Scientist: How does a small protein grip an exposed strand whose backbone offers hydrogen bonds, among side chains both greasy and charged? That is the problem at this site on an anti-sigma factor antagonist from Streptomyces.

The target is MNAADEYLDDDLVVVHTVLGNAPAYVLMLRGTTSSWNAPALEAHFERAITHGIAVIVDCGALRFGDSNLLRLLLHTRALRQLVLVGPISTTFTHRLAVTGTAALFPITPTLTRALALVAS

The starting binder is MEEIEEIKLSDDIKLRFNPSRGSFGILLPKGLEINVERASGRRWSDKTFKDVLEEAMELAKIILEEEK

The two are predicted to dock like this:
């Protein structure tokens, strides 16, 4: 078995910034979430929650979101206003559907619209 | 203590870059900063850095247009 079969190294990039007049903590996820990058991903969500403001998670560059990402989104939603930015990948859309969680998350097509939503 | 470099990309945009880490920042007016981090913390490959920097610069452009 090679290393690629055992883990997905180096495949998640997190972009974060505080934006907008109302303001929001923005996390943009690029690539794939997995058990390999779970501790780092959890730390980013913890920092977002600790900031104490609305959280926007941009999933437009996310190729694959695992069950741990869904758990983190549910946890964040319980503590902060949370808006997702699409387009949401086919695989993550399916995960939201089969878990019955799709209706829990407001999803906007662009970051600009998510910023407007949190300001309203 | 790792060395951090700041590089002016345009009148309104600076790059804060640490070549030893898989992270960088885009510095915008009024103290706004876009922070970019690889989950692994490992150094960027040239291709991945270029792709991610281009994506971060597109976000920077959106932010600057919103301020007009």
């Amino acid at each position: 078995m090679n290393a690629a079969d055992e883990y997905l190294d180096d495949d998640l990039v997190v972009v974060h910034t505080v934006l907008g007049n109302a303001p929001a903590y923005v996390l943009m996820l690029r690539g794939t979430t997995s058990s390999w990058n779970a501790p780092a991903l959890e730390a980013h969500f913890e920092r977002a929650i600790t900031h104490g403001i609305a959280v926007i998670v941009d999933c437009g560059a996310l190729r694959f979101g695992d069950s741990n990402l869904l758990r983190l989104l549910l946890h964040t939603r319980a503590l902060r206003q949370l808006v997702l930015v699409g387009p949401i990948s086919t695989t993550f859309t399916h995960r939201l559907a089969v878990t019955g969680t799709a209706a829990l998350f407001p999803i906007t097509p662009t970051l600009t619209r998510a910023l407007a939503l949190v300001a309203s | 203590m790792e060395e951090i470099e700041e590089i002016k990309l345009s009148d309104d945009i600076k790059l804060r870059f640490n070549p030893s880490r898989g992270s960088f920042g885009i510095l915008l007016p009024k103290g706004l900063e876009i922070n970019v981090e690889r989950a692994s913390g490992r150094r960027w490959s040239d291709k991945t850095f270029k792709d991610v920097l281009e994506e971060a610069m597109e976000l920077a452009k959106i932010i600057l247009e919103e301020e007009k």

Colleague: The binder lays its fourth strand along target residues Leu12 to Thr17 and rests its helix on neighbouring side chains. Every structure and binding effect here is computed rather than measured.

Scientist: Consider alanine in place of binder Val36, which packs against target Val15, and valine in place of Ile63, against target Leu19. Do they raise, lower or preserve binding?

Colleague: They raise predicted binding, so this design becomes the current lead. Ala36 only grazes the target and Val63 keeps its contact. Binder Ile34 and Leu59 now reach target Thr17, and binder Asp51 pairs with target Arg30. Smaller side chains may let the surfaces settle together, though neither edit is isolated.

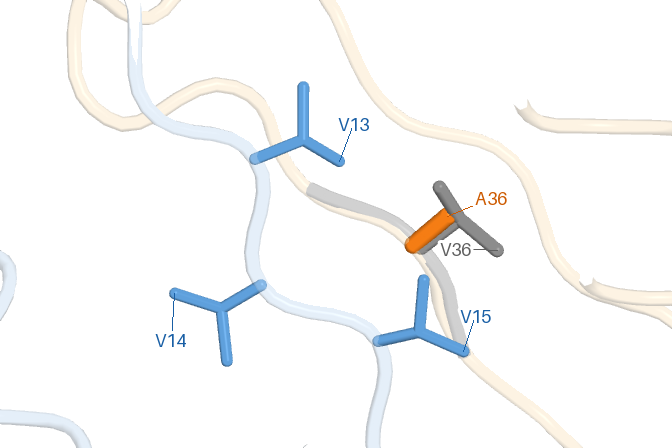
Alanine in place of Val36 near target Val13, Val14 and Val15, with old side chains gray, new ones orange and target residues blue. These views use one predicted model apiece and draw its polar contacts as dashes; the discussion ignores those that don't recur across predictions.

Scientist: Binder Glu33 makes a backbone hydrogen bond to target Thr17, while Glu37 bonds to target Val14 and His16 and touches His44. Would binding be better or worse with alanine in place of Glu33 and glutamine in place of Glu37?

Colleague: Neither, it should be similar. The histidine contacts go but both backbone bonds survive, suggesting that the backbone matters more here.

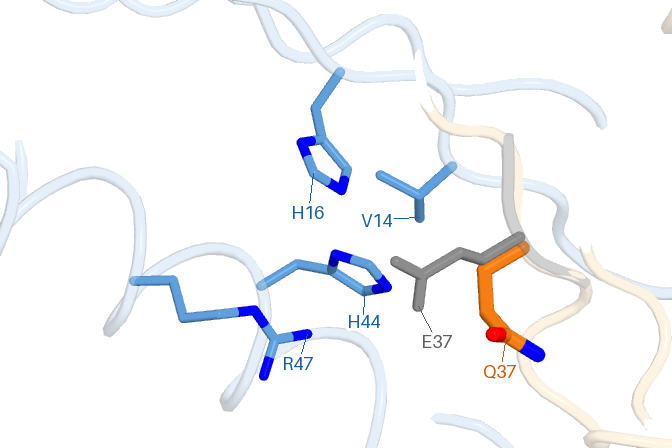
Glutamine in place of Glu37, with target Val14, His16, His44 and Arg47.

Scientist: Does the binder stick better with lysine in place of Arg38, alanine in place of Asp51 and valine in place of Glu66? Arg38 skims target Asp11 to Val13, Asp51 pairs with Arg30, and Glu66 touches Leu19 and Leu115.

Colleague: No, predicted binding stays roughly level. Lys38 still skims the target, Val66 keeps only Leu19, and Ala51 gives up the salt bridge. Water may compete for that pair, limiting its value.

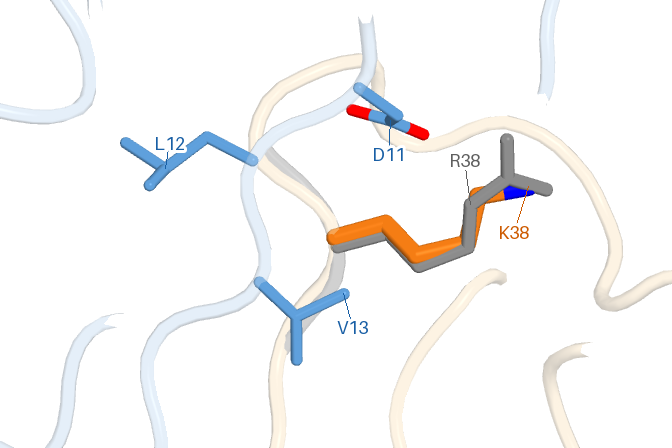
Lysine in place of Arg38, with target Asp11, Leu12 and Val13.

Scientist: Is a design with leucine in place of Asn35 and glutamate in place of Leu59 a poorer binder than the current lead? Asn35 pairs backbones with target His16 and packs against it; Leu59 contacts target Thr17 and Met28.

Colleague: Yes, far poorer in the prediction. Leu35 keeps the old contacts, while Glu59 bonds to Thr17 and sits against target Leu111. Burying a charge among greasy side chains is the likelier cost.

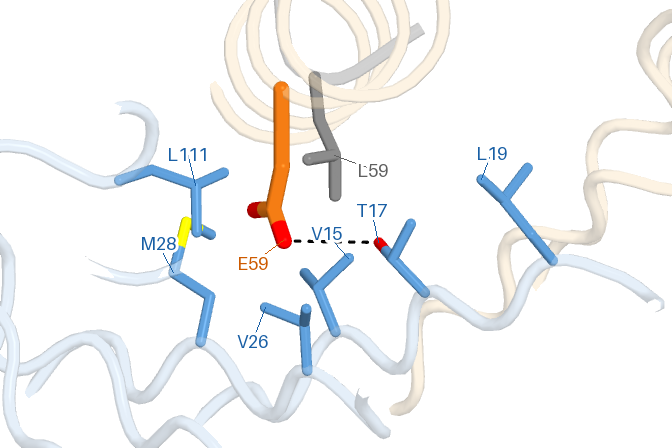
Glutamate in place of Leu59, with target Thr17, Met28, Leu111 and their neighbours.

Scientist: Take aspartate in place of Glu33, the backbone partner of target Thr17, and arginine in place of Glu55, which forms a salt bridge with target Arg30. Does binding rise, fall or hold?

Colleague: It is predicted to hold. Asp33 keeps the bond. Arg55 brings a like charge near Arg30, but touches target Ala61, and binder Thr48 and Ile62 gain contacts that may compensate.

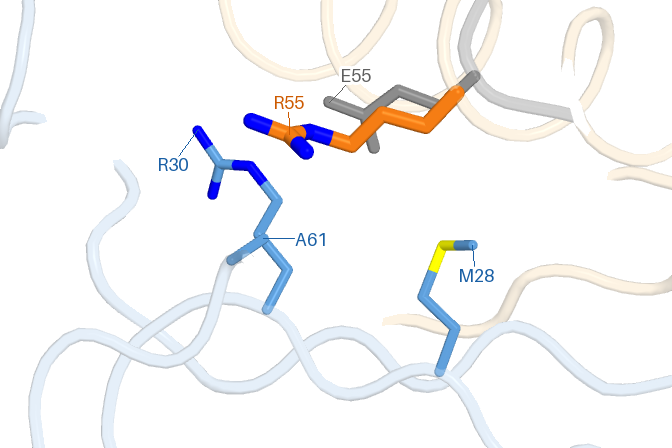
Arginine in place of Glu55, with target Met28, Arg30 and Ala61.

Scientist: Would binding be better or worse with methionine in place of Glu33 and histidine in place of Asp51, the partners of target Thr17 and Arg30?

Colleague: Neither, it should be comparable. Met33 retains the backbone bond and His51 makes no lasting contact, so that salt bridge again looks dispensable.

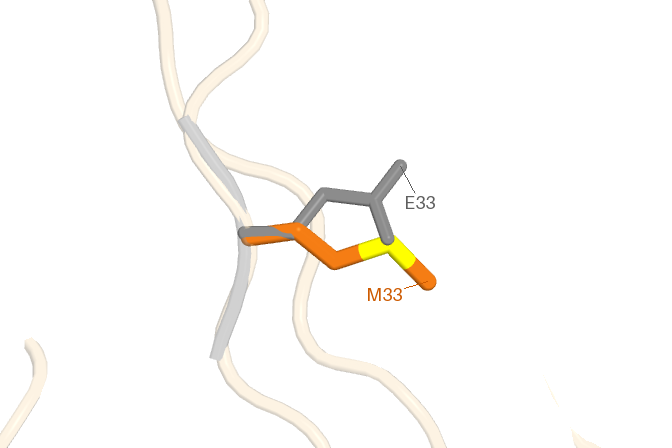
Methionine in place of Glu33, with no target residue near enough to draw.

Scientist: Do glycine in place of Ile34, methionine in place of Asn35 and isoleucine in place of Val52 tighten the grip? The originals rest on target Thr17, on His16, and on Val13 and Arg30, respectively.

Colleague: No, predicted binding is much worse, and the binder has no reliable placement. Glycine can destabilise a strand, but without dependable contacts the cause stays open.

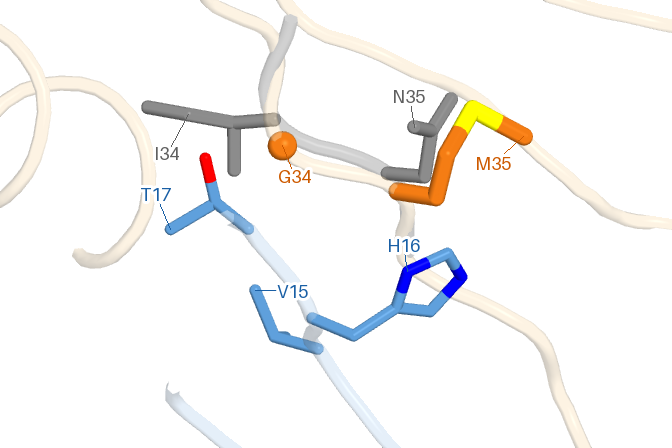
Methionine in place of Asn35 and glycine in place of Ile34, with target Val15, His16 and Thr17.

Scientist: Asn35 lies against target His16, Arg38 brushes Asp11 to Val13, and Trp44 covers Val13. Is the binder poorer with serine in place of Asn35, valine in place of Arg38 and serine in place of Trp44?

Colleague: Yes, much poorer by prediction, with no trustworthy arrangement of the complex. Losing the large tryptophan ring could expose Val13, though any of the edits may contribute.

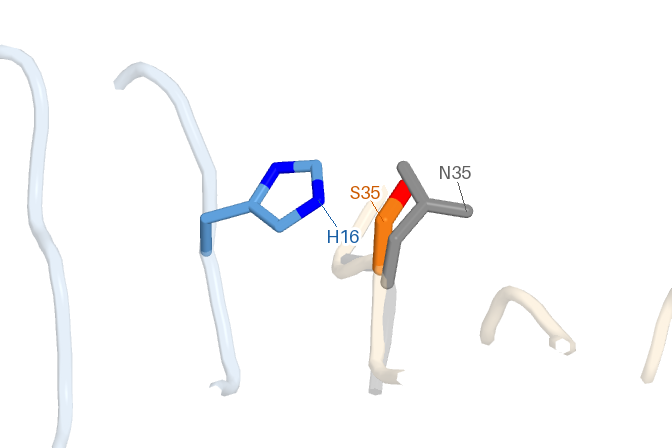
Serine in place of Asn35, beside target His16.

Scientist: Consider phenylalanine in place of Ala39, threonine in place of Leu59 and asparagine in place of Ile62. Ala39 pairs with and packs against target Leu12, Leu59 meets Thr17 and Met28, and Ile62 meets Leu111. What happens to binding?

Colleague: It drops sharply in the prediction. Phe39 adds target Trp36, Asn37 and Ala40, but Thr59 hardly reaches the target and Asn62 loses steady contact. The helix's lost hydrophobic packing plausibly outweighs any gain in the loop.

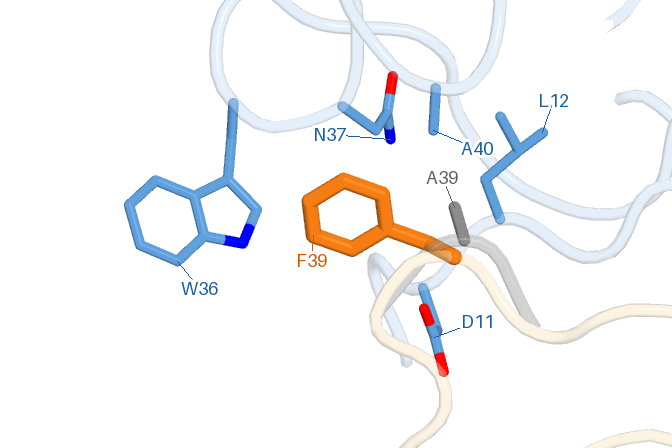
Phenylalanine in place of Ala39, with target Leu12, Trp36, Asn37 and Ala40.

Scientist: Would binding be better or worse with alanine in place of Val52, tyrosine in place of Leu59 and arginine in place of Glu66? Val52 touches target Val13 and Arg30, Leu59 touches Thr17 and Met28, and Glu66 touches Leu19 and Leu115.

Colleague: Worse, the prediction suggests. Tyr59 reaches target Val26, Met28 and Leu111 and bonds to Asp58, but Ala52 and Arg66 make only glancing contact. The ring may not repay the packing lost on either side.

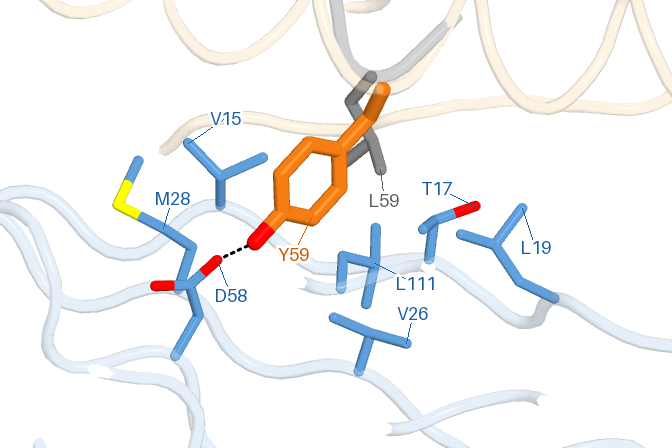
Tyrosine in place of Leu59, with target Val26, Met28, Asp58 and Leu111.

Scientist: Does the binder stick better with aspartate in place of Ala39, on target Leu12, and tyrosine in place of Trp44, on target Val13?

Colleague: No, it is predicted to bind far worse. Asp39 keeps the backbone bond but sits near target Asp11, and Tyr44 scarcely reaches Val13. Repulsion and thinner packing could both matter.

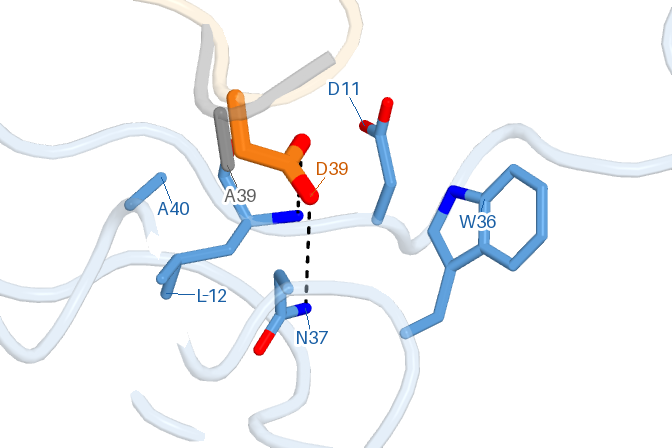
Aspartate in place of Ala39, with target Asp11, Leu12 and Asn37.

Scientist: Is the binder poorer with aspartate in place of Ala39, again at target Leu12, and lysine in place of Ser40, which grazes target Asp11?

Colleague: Yes, the computed loss is large. Lys40 rests on target Trp36, and Asp39 again approaches Asp11. The shared edit points toward charge repulsion, although it never appears alone.

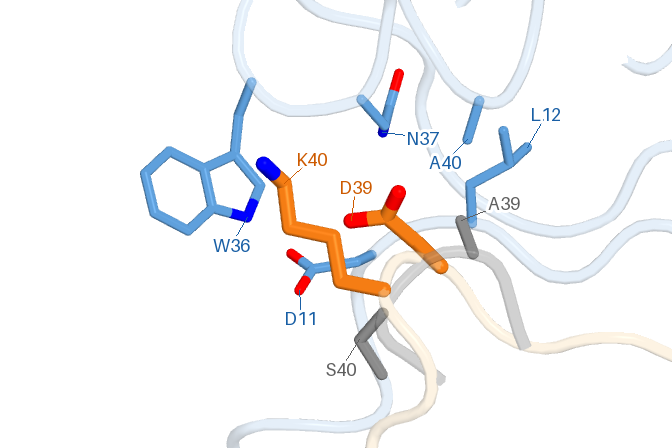
Aspartate in place of Ala39 and lysine in place of Ser40, with target Asp11, Leu12 and Trp36.

Scientist: Take tyrosine in place of Glu33, bonded to target Thr17, and asparagine in place of Ile62, against target Leu111. Do they raise, lower or preserve binding?

Colleague: They lower predicted binding. Tyr33 keeps the backbone bond, while Asn62 has no stable partner and binder Ile34 leaves Thr17. Position 33 tolerates other edits, so lost hydrophobic contact at 62 is the likelier cause.

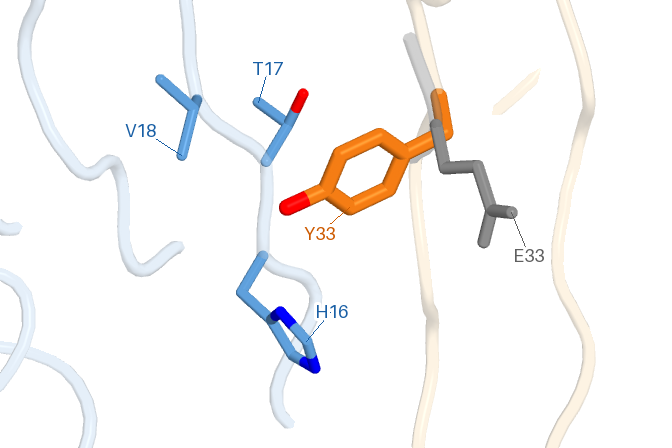
Tyrosine in place of Glu33, with target His16, Thr17 and Val18.

Scientist: Would binding be better or worse with lysine in place of Arg38, which skims target Asp11 to Val13, and aspartate in place of Val52, against target Val13 and Arg30?

Colleague: Far worse, as modelled. Lys38 touches Asp11. Asp52 forms a salt bridge with Arg30, but stops packing on Val13, and binder Asp51 loses its own bridge. Lys38 is tolerated in an earlier design, so the charge at 52 is the main suspect.

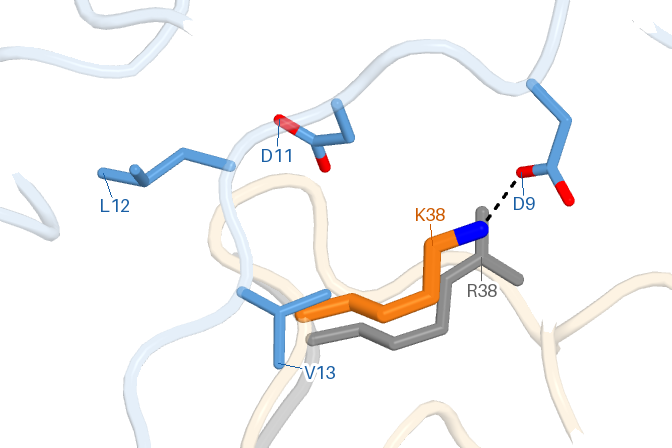
Lysine in place of Arg38, with target Asp9, Asp11, Leu12 and Val13.

Scientist: Do valine in place of Ile34, isoleucine in place of Asn35 and phenylalanine in place of Ile62 strengthen binding? The originals contact target Thr17, His16 and Leu111, respectively.

Colleague: Yes, predicted binding improves, and this becomes the current lead. Val34 touches only lightly, Ile35 keeps the His16 contacts, and Phe62 spans target Leu111, Thr112 and Leu115. Binder Glu66 and Glu67 gain contacts at target Asn21 and Leu19. The ring may fill a hydrophobic patch, and valine and isoleucine suit strands, but the credit cannot be divided.

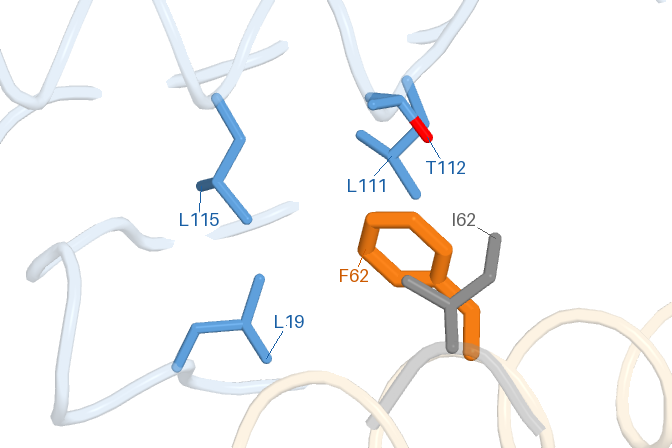
Phenylalanine in place of Ile62, with target Leu19, Leu111, Thr112 and Leu115.

Scientist: In this lead, Leu32 grazes target Val18, Glu33 bonds to Thr17, and Arg38 forms a salt bridge with Asp11. Is the binder poorer with tyrosine in place of Leu32, leucine in place of Glu33 and lysine in place of Arg38?

Colleague: No, it is predicted to be equivalent. Tyr32 stays peripheral, Leu33 keeps the backbone bond, and Lys38 pairs with target Asp9, apparently an even trade.

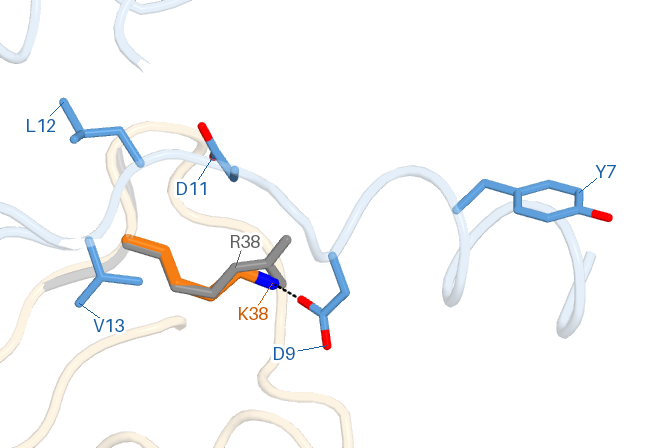
Lysine in place of Arg38, with target Asp9, Asp11 and their neighbours.

Scientist: Consider tyrosine in place of Leu32, at the edge of target Val18, and alanine in place of Asp51, paired with target Arg30. Does binding rise, fall or hold?

Colleague: It should hold. Tyr32 only brushes target Val18 and Gly20, and losing the salt bridge again seems to cost little.

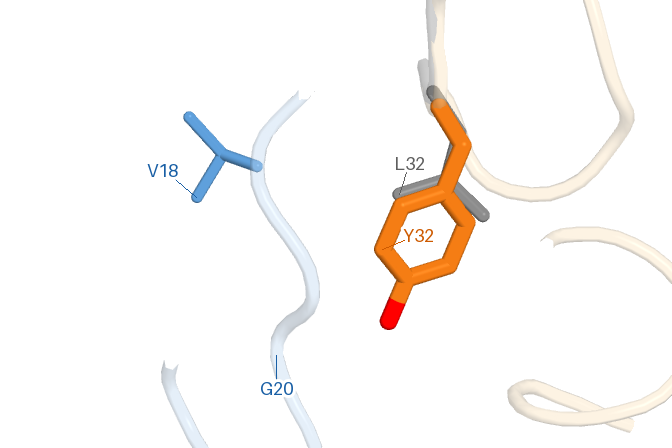
Tyrosine in place of Leu32, with target Val18 and Gly20.

Scientist: Which design comes out best overall?

Colleague: The one carrying Val34, Ile35, Ala36, Phe62 and Val63. It is predicted to bind far better than the start, with a confidently modelled interface.

Its sequence is MEEIEEIKLSDDIKLRFNPSRGSFGILLPKGLEVIAERASGRRWSDKTFKDVLEEAMELAKFVLEEEK

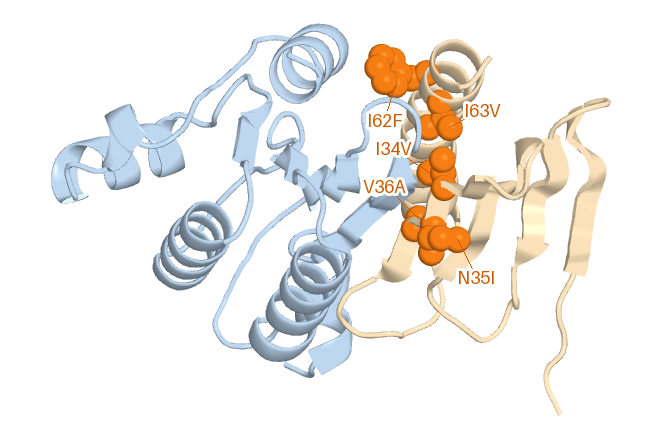
The final complex, with the target pale blue, the binder pale orange and side chains that differ from the start as orange spheres.

Scientist: What does this target want from a binder?

Colleague: The predictions favor backbone bonds from binder positions 33, 35, 37 and 39 to target Thr17, His16, Val14 and Leu12, with much freedom of side chain at 33. They favor hydrophobic packing alongside: Ile35 on target His16, Trp44 and Val52 on Val13, Leu59 and Val63 around Thr17 and Leu19, and Phe62 across Leu111 to Leu115, with alanine at 36 and 39. Salt bridges to target Arg30 from 51 and 55 look optional.

They disfavor acids at 39, 52 and 59, asparagine at 62, smaller residues at 44 and possibly glycine in the strand. Because the edits come in groups, each preference remains an inference.